Client: The target is a tail assembly chaperone from Faecalicoccus: MKAIELTINGEVYKLVAGFGFLREINSKAKVQLDDIKQEKKVGMTLYFASLIDGDVEALADVIDMLNKGQTPRLKRSDVEDYIVDDDTDIDALFKTVIDFLSQANVSKKAMETLRGTMDQSKANQ

My starting nanobody, numbered sequentially, is: QVQLQESGGGLVQPGGSLRLSCAASGSISSFPVMGWYRQPPGKQREWVATIIITGNIYYADSVKGRFAISRDNAKNTVYLQMNDLKPEDTAVYYCNAVRVGSESWGQGTQVTVSS

Predicted starting complex, target first:
């Protein structure tokens, strides 16, 4: 599955999991990762692990990156406002994005590996 | 936010070993990327090692084969085993934890390698 739609405040936005999305992750995962020549793997891990762990900053970033290059273009501030709105079903929003990344060709293997690692870590607690 | 506390630094002879610990006040599973940096006297802070939640590990060339980073999720602790220490390893060592939109640093622990 390459694309899904997300409705925010009555407007429909396209989320696309392609190479543009991978480039955005690399662009955003910079700080200590500039010293690591494997920043694509580490960057995907940073965002996807944070997303699975329920990090709303990661949720906002991932939605923004998935919509980049699409029309209409979702403003980052609109994603943030939607997330903090008490009427938003935040659990459903996380599930929609996580399920999409788990099915998309560019991300599903990373998601499978990461979920297995995180599930095993929690089970051993 | 998480608070990080380094320990295990000290004075050691060349060729010696030290094990640094970085204890976190909260779950390190919320921080997919953790690592160690060091600041030698009069120099800029430099990267030493990184461990990510998937188990992948990365080292600076200067420490490969001598240092080993690890994490213990049950203890919320990251370690740096430093073997075959050299005078150029003398530095304040900092632990670092990274998640989206946030990073935390410890206060540092002094490692001095001197004959």
């Amino acid at each position: 599955m390459k694309a899904i739609e997300l409705t925010i405040n009555g407007e429909v936005y396209k989320l696309v999991a392609g190479f543009g999305f991978l480039r955005e992750i690399n662009s955003k995962a910079k700080v200590q990762l500039d010293d690591i020549k494997q920043e694509k793997k580490v960057g995907m891990t940073l965002y996807f692990a944070s997303l699975i762990d329920g990090d709303v900053e990661a949720l906002a970033d991932v939605i923004d990156m998935l919509n980049k290059g699409q029309t209409p273009r979702l403003k980052r501030s609109d994603v943030e406002d939607y997330i903090v709105d008490d009427d938003t079903d935040i659990d459903a929003l996380f599930k929609t994005v996580i399920d999409f990344l788990s099915q998309a060709n560019v991300s599903k293997k990373a998601m499978e590996t990461l979920r297995g690692t995180m599930d095993q870590s929690k089970a051993n607690q | 936010q998480v608070q990080l506390q380094e320990s295990g630094g000290g004075l050691v002879q060349p060729g010696g070993s030290l094990r640094l610990s970085c204890a976190a006040s909260g779950s390190i599973s919320s921080f997919p990327v953790m690592g160690w940096y060091r600041q030698p006297p009069g120099k800029q802070r430099e990267w030493v090692a990184t461990i990510i939640i998937t188990g992948n590990i990365y080292y600076a060339d200067s420490v490969k084969g001598r240092f080993a980073i690890s994490r213990d999720n049950a203890k919320n602790t990251v370690y740096l085993q430093m073997n075959d220490l050299k005078p150029e390893d003398t530095a304040v060592y900092y632990c670092n934890a990274v998640r989206v939109g946030s990073e935390s640093w410890g206060q540092g622990t002094q490692v001095t390698v001197s004959s």

Consultant: All structures and effects on binding here are computed estimates, not measurements.

Client: If the nanobody acquires Ser30→His, which way would binding move?

Consultant: Upward, by prediction. This CDR1 position keeps its hydrogen bond to target Asp53, and the larger histidine also rests against that residue, which may explain the gain. This variant becomes the incumbent, the design that further mutations build on.

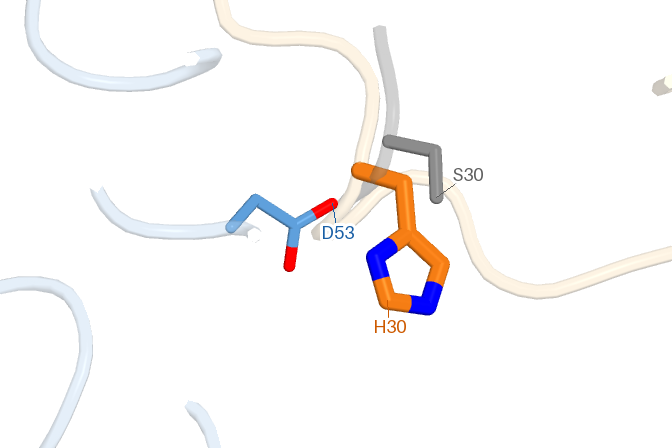
Ser30→His beside target Asp53, with the old side chain gray, the new one orange and the target blue. Each close-up shows one of several predicted models, with close polar atoms joined by dashes; the discussion ignores those that don't recur across predictions.

Client: Is the Gly101→Leu variant worth pursuing?

Consultant: No, it is predicted to bind worse. In CDR3, glycine's backbone hydrogen bond to target Gln32 gives way to leucine lying against Glu57, while binder Val100 loses target Glu57 and Ala58. A greasy side chain may suit this acidic spot poorly.

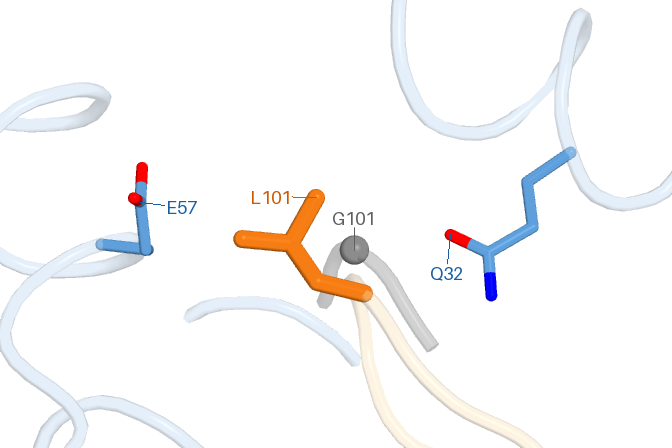
Gly101→Leu with target Gln32 and Glu57.

Client: How does Tyr58→Phe fare against the incumbent?

Consultant: About equally in the predictions, so it is not kept. The CDR2 ring still meets target Val42 and adds Gln38, suggesting that the hydroxyl is dispensable.

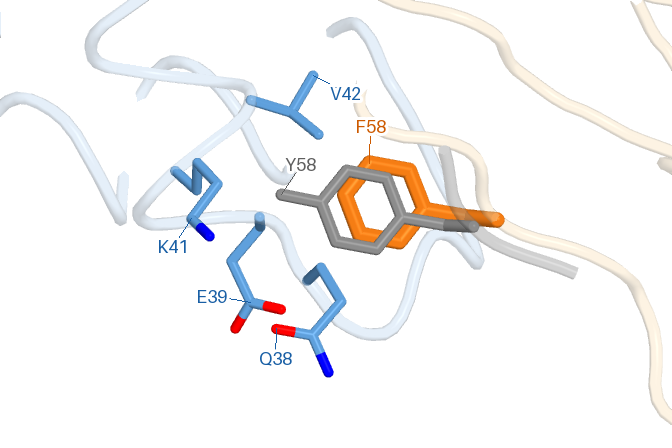
Tyr58→Phe with target Gln38 and Val42.

Client: How does Pro32→Asp/Tyr58→Arg alter recognition of the target?

Consultant: Predicted recognition worsens sharply. In the incumbent, CDR1 Pro32 sits against target Thr45, Leu46 and Ala49, and binder Tyr58 against Val42. The variant cannot be placed reliably. Charge on that largely nonpolar surface may be costly, but neither mutation is isolated.

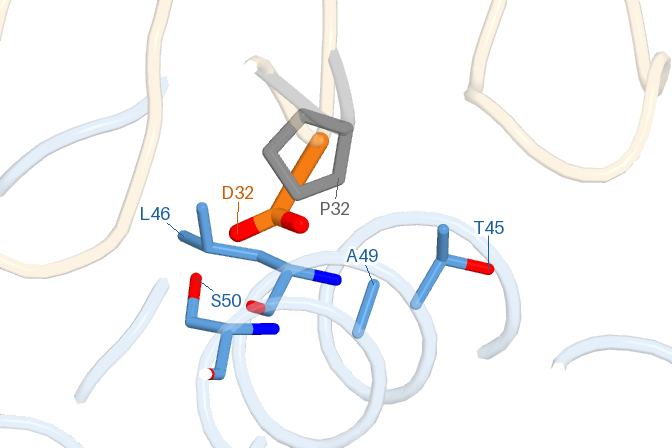
Pro32→Asp, laid onto the incumbent's pose, with target Thr45, Leu46 and Ala49.

Client: Should I expect Ser29→Asp/Val33→Pro/Val100→Pro to boost binding?

Consultant: No, expect a steep decline, with no dependable binding arrangement. Binder Ser29 only grazes the target, but Val33 contacts target Val42 and Leu46, and binder Val100 nestles among target Leu46, Tyr47, Ser50, Glu57 and Ala58. The prolines might distort both loops.

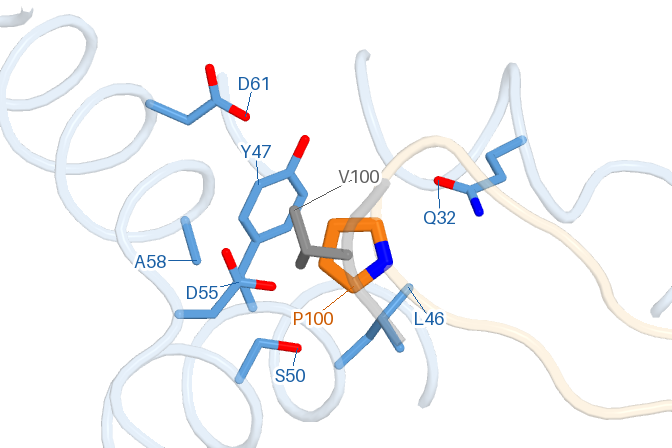
Val100→Pro with target Leu46, Tyr47, Ser50 and Ala58.

Client: Suppose the incumbent acquires Ile52→Leu/Val98→Pro. Where does binding go?

Consultant: Probably nowhere: the prediction is flat, and the incumbent stays. In CDR2, leucine keeps target Val42 and Thr45 and adds Lys41. In CDR3, proline keeps target Leu33 but loses Gln32, as does binder Arg99's backbone. Gains and losses may cancel.

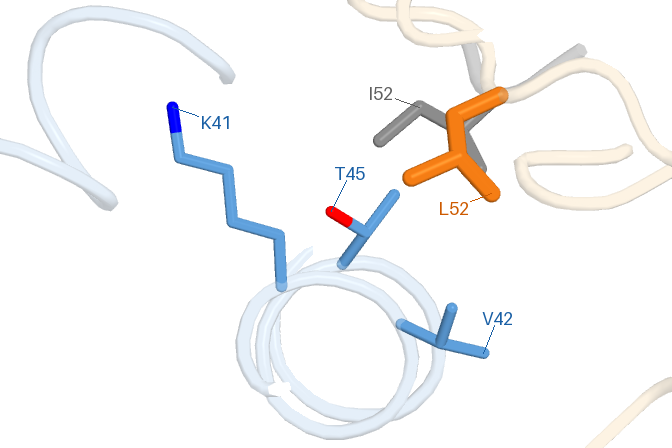
Ile52→Leu with target Lys41, Val42 and Thr45.

Client: Is Tyr58→Val/Val100→Met worth pursuing?

Consultant: No, modelled binding is far worse. The short Val58 no longer reaches target Val42, and methionine retains only target Tyr47 and Ser50 from valine's niche. Binder Val33 and Trp47 also lose target Val42 and Ile36, respectively. Either mutation could be responsible.

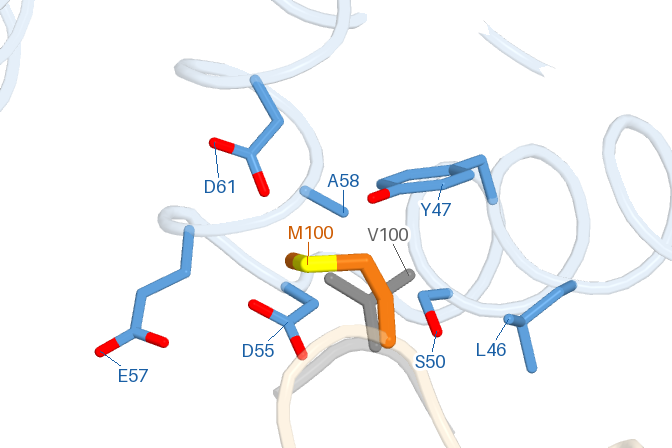
Val100→Met with target Leu46, Tyr47 and Ser50.

Client: Briefly, how does Ser27→Asp/Val100→Phe compare with the incumbent?

Consultant: It is predicted to fare worse. In CDR1, Asp27 turns a faint touch on target Gln125 into a hydrogen bond. Phenylalanine reaches target Asp61 but gives up Leu46 and Ser50, while binder Val33 and Tyr58 lose target Val42. The ring may be too bulky for valine's place.

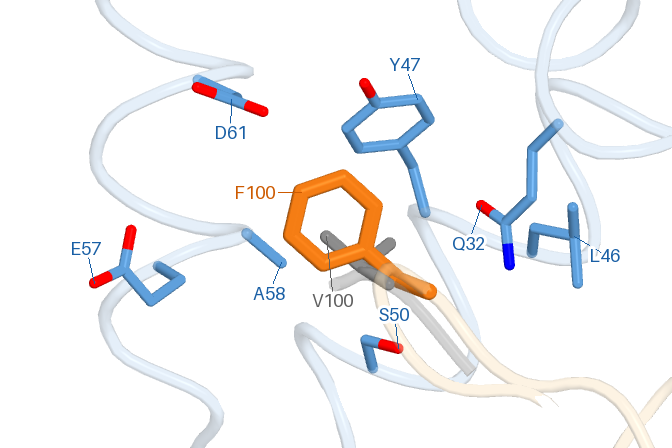
Val100→Phe with target Tyr47, Glu57, Ala58 and Asp61.

Client: What does Ile53→Gly do to recognition?

Consultant: Computed recognition becomes much worse, and no trustworthy complex emerges. This CDR2 isoleucine only brushes target Thr45, Ala49, Leu114, Thr117 and Met118, so its contacts hardly explain so large a loss. It may shield that mostly nonpolar patch or steady the loop.

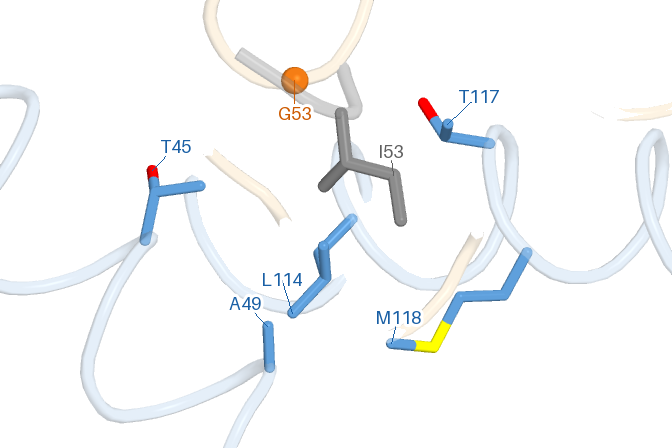
Ile53→Gly with target Ala49, Leu114 and Met118.

Client: Should I expect a boost from Ile52→Leu/Tyr58→Asp/Gly101→Arg?

Consultant: Yes, a boost is predicted, and all three carry forward. Arg101 keeps the backbone bond to target Gln32 and forms salt bridges with target Glu57 and Asp61, despite the target's positive Lys28 and Arg76 nearby. Leu52 adds target Lys41, and Asp58 trades target Val42 for Gln38. Charge pairing is a plausible cause, though arginine's share is not isolated.

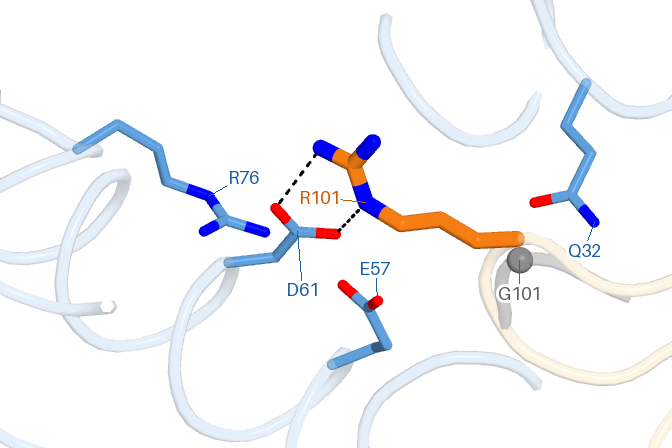
Gly101→Arg with target Gln32, Glu57, Asp61 and Arg76.

Client: If this incumbent acquires Ile53→Glu, which way would binding move?

Consultant: Far downward, by prediction. Glutamate skims much the same surface as isoleucine, and binder Arg101 loses its backbone bond to target Gln32. Taken with the glycine result, this suggests the position needs hydrophobic bulk.

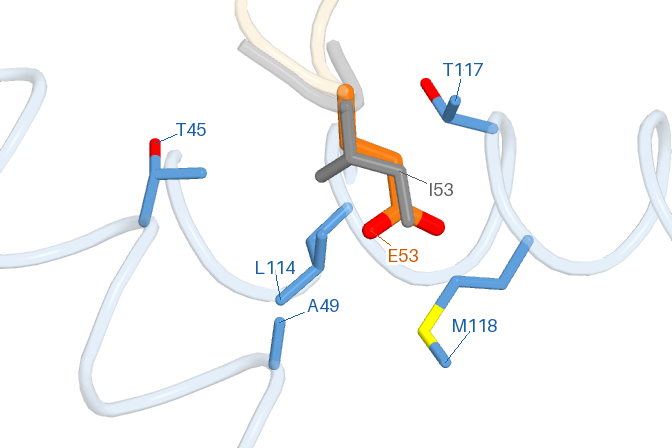
Ile53→Glu with target Ala49, Leu114, Thr117 and Met118.

Client: Is Ile57→Leu worth pursuing?

Consultant: Not for binding, which is predicted to stay about the same. Neither side chain at this CDR2 position makes lasting contact with the target, and isoleucine remains.

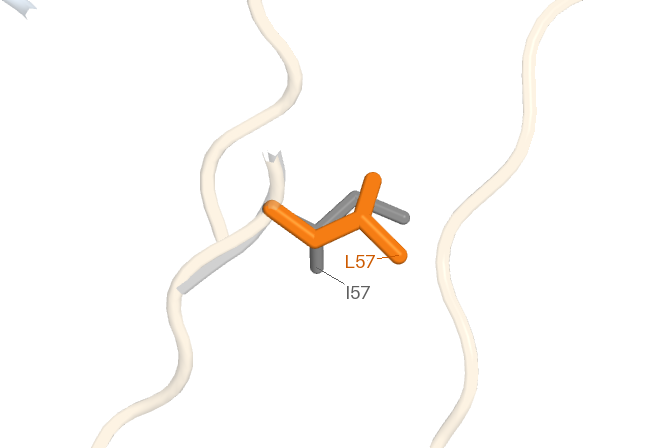
Ile57→Leu, with no target residue close enough to draw.

Client: How does Tyr59→Ile fare?

Consultant: About equally, as modelled, so tyrosine stays. Both residues at this CDR2 position just graze target Lys37, presumably leaving little to gain or lose.

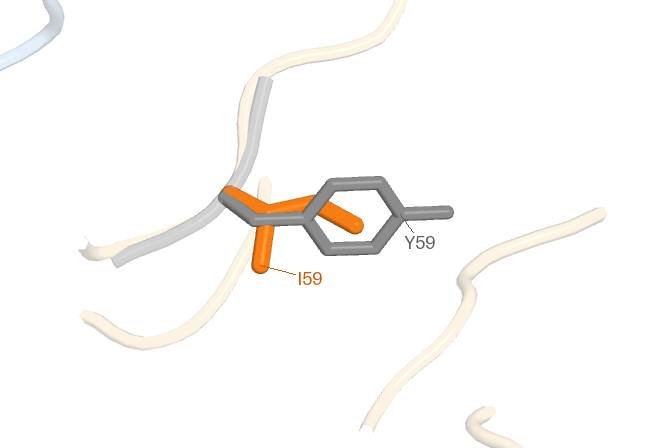
Tyr59→Ile, with no target residue near enough to show.

Client: How does Phe31→Tyr/Ser102→Arg alter recognition?

Consultant: Predicted recognition improves, and both mutations join the incumbent. In CDR3, serine scarcely meets target Gln32, whereas arginine makes a backbone hydrogen bond to it and a salt bridge with target Glu57. Neither ring at binder position 31 steadily engages the target, and binder Asn73 loses its bond to target Ser121. The contacts point to arginine, without excluding a role for tyrosine.

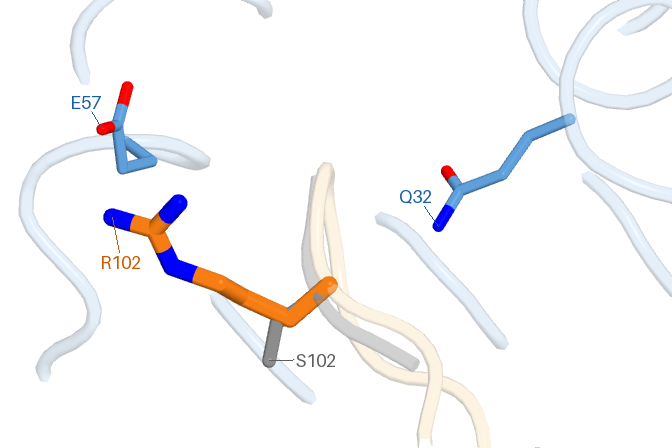
Ser102→Arg with target Gln32 and Glu57.

Client: Should I expect Pro32→Leu/Leu52→Trp to boost binding?

Consultant: No, expect a large decline, with no credible docking position. Pro32 fits against target Thr45, Leu46 and Ala49, and binder Leu52 against target Val42 and Thr45. Enlarging both may overcrowd that helical surface.

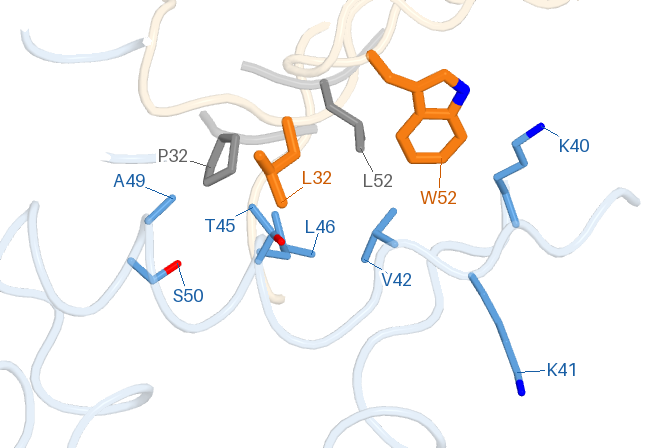
Pro32→Leu/Leu52→Trp with target Val42, Thr45, Leu46 and Ala49.

Client: With Asp58→Gln/Arg99→Tyr, where would binding go?

Consultant: Downward, the predictions say. Glutamine loosens aspartate's contact with target Lys37. In CDR3, tyrosine replaces the salt bridge to target Asp55 with packing against Ser50, Asp53 and Asp55 and a hydrogen bond to Asp53. Binder His30 loses its own bond to that aspartate. New contacts, including a bridge from binder Arg102 to target Asp55, apparently do not compensate.

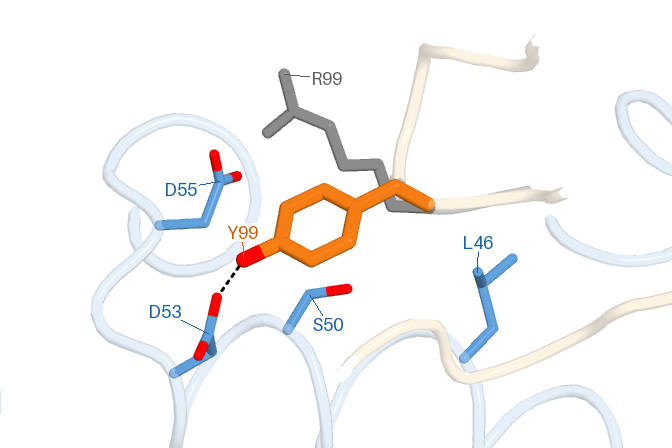
Arg99→Tyr with target Ser50, Asp53 and Asp55.

Client: Is Ser29→Gly/Pro32→Phe worth pursuing?

Consultant: No, computed binding is much worse. Glycine gives up a faint touch on target Gln125. Phenylalanine gains target Val42 but loses Ala49, while binder Leu52 loses Val42 and the binder's Asp61 loses its salt bridge to target Lys37. Proline's compact shape may matter, although it is never changed alone.

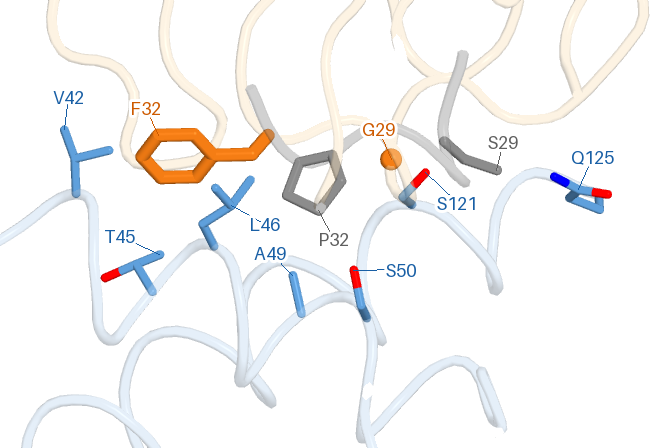
Ser29→Gly/Pro32→Phe with target Val42, Thr45, Leu46, Ala49 and Gln125.

Client: How does Asn56→Gln compare with the incumbent?

Consultant: It is predicted to fare about equally and is not adopted. The CDR2 asparagine leans on target Lys41, while glutamine finds no stable partner, so that contact seems to matter little.

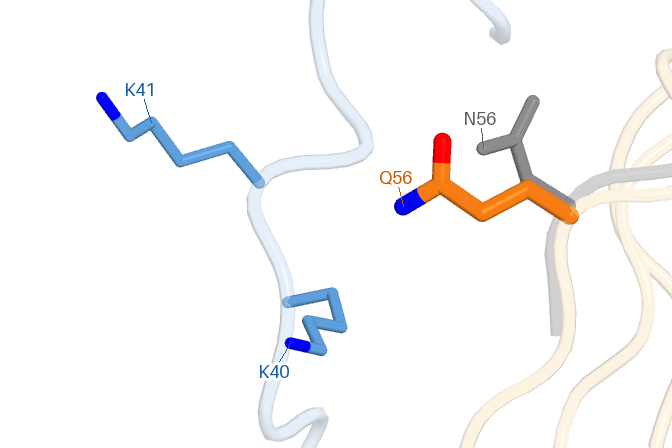
Asn56→Gln with target Lys40 and Lys41.

Client: Which design comes out best overall?

Consultant: The one carrying Ser30→His/Phe31→Tyr/Ile52→Leu/Tyr58→Asp/Gly101→Arg/Ser102→Arg. It has a confidently modelled interface and is predicted to bind far better than the starting nanobody.

Its sequence is: QVQLQESGGGLVQPGGSLRLSCAASGSISHYPVMGWYRQPPGKQREWVATILITGNIDYADSVKGRFAISRDNAKNTVYLQMNDLKPEDTAVYYCNAVRVRRESWGQGTQVTVSS

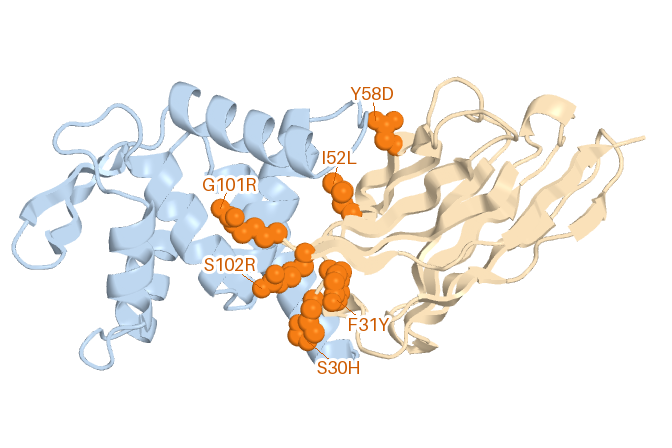
The final complex, with the target pale blue, the binder pale orange and the mutated side chains as orange spheres.

Client: What does this target want from a binder?

Consultant: The predictions favor compact nonpolar side chains against the target's helical surface from Val42 to Ser50, supplied by binder Pro32, Val33, Val100 and leucine or isoleucine at 52. They also strongly favor keeping binder Ile53, despite its light contacts, and prefer histidine to serine at 30, facing target Asp53.

In CDR3, they favor positive charge. Binder Arg99, Arg101 and Arg102 pair with the target's acidic Asp55, Glu57 and Asp61, while backbone hydrogen bonds hold target Gln32. Binder positions 56, 57 and 59 look tolerant, and 58 need not be aromatic.

They argue against glycine or glutamate at binder position 53 and leucine at 101. Less certainly, because the evidence comes from combined mutations, they also argue against charge or bulk at 32, tryptophan at 52, tyrosine at 99, proline at 33 or 100, and larger side chains at 100.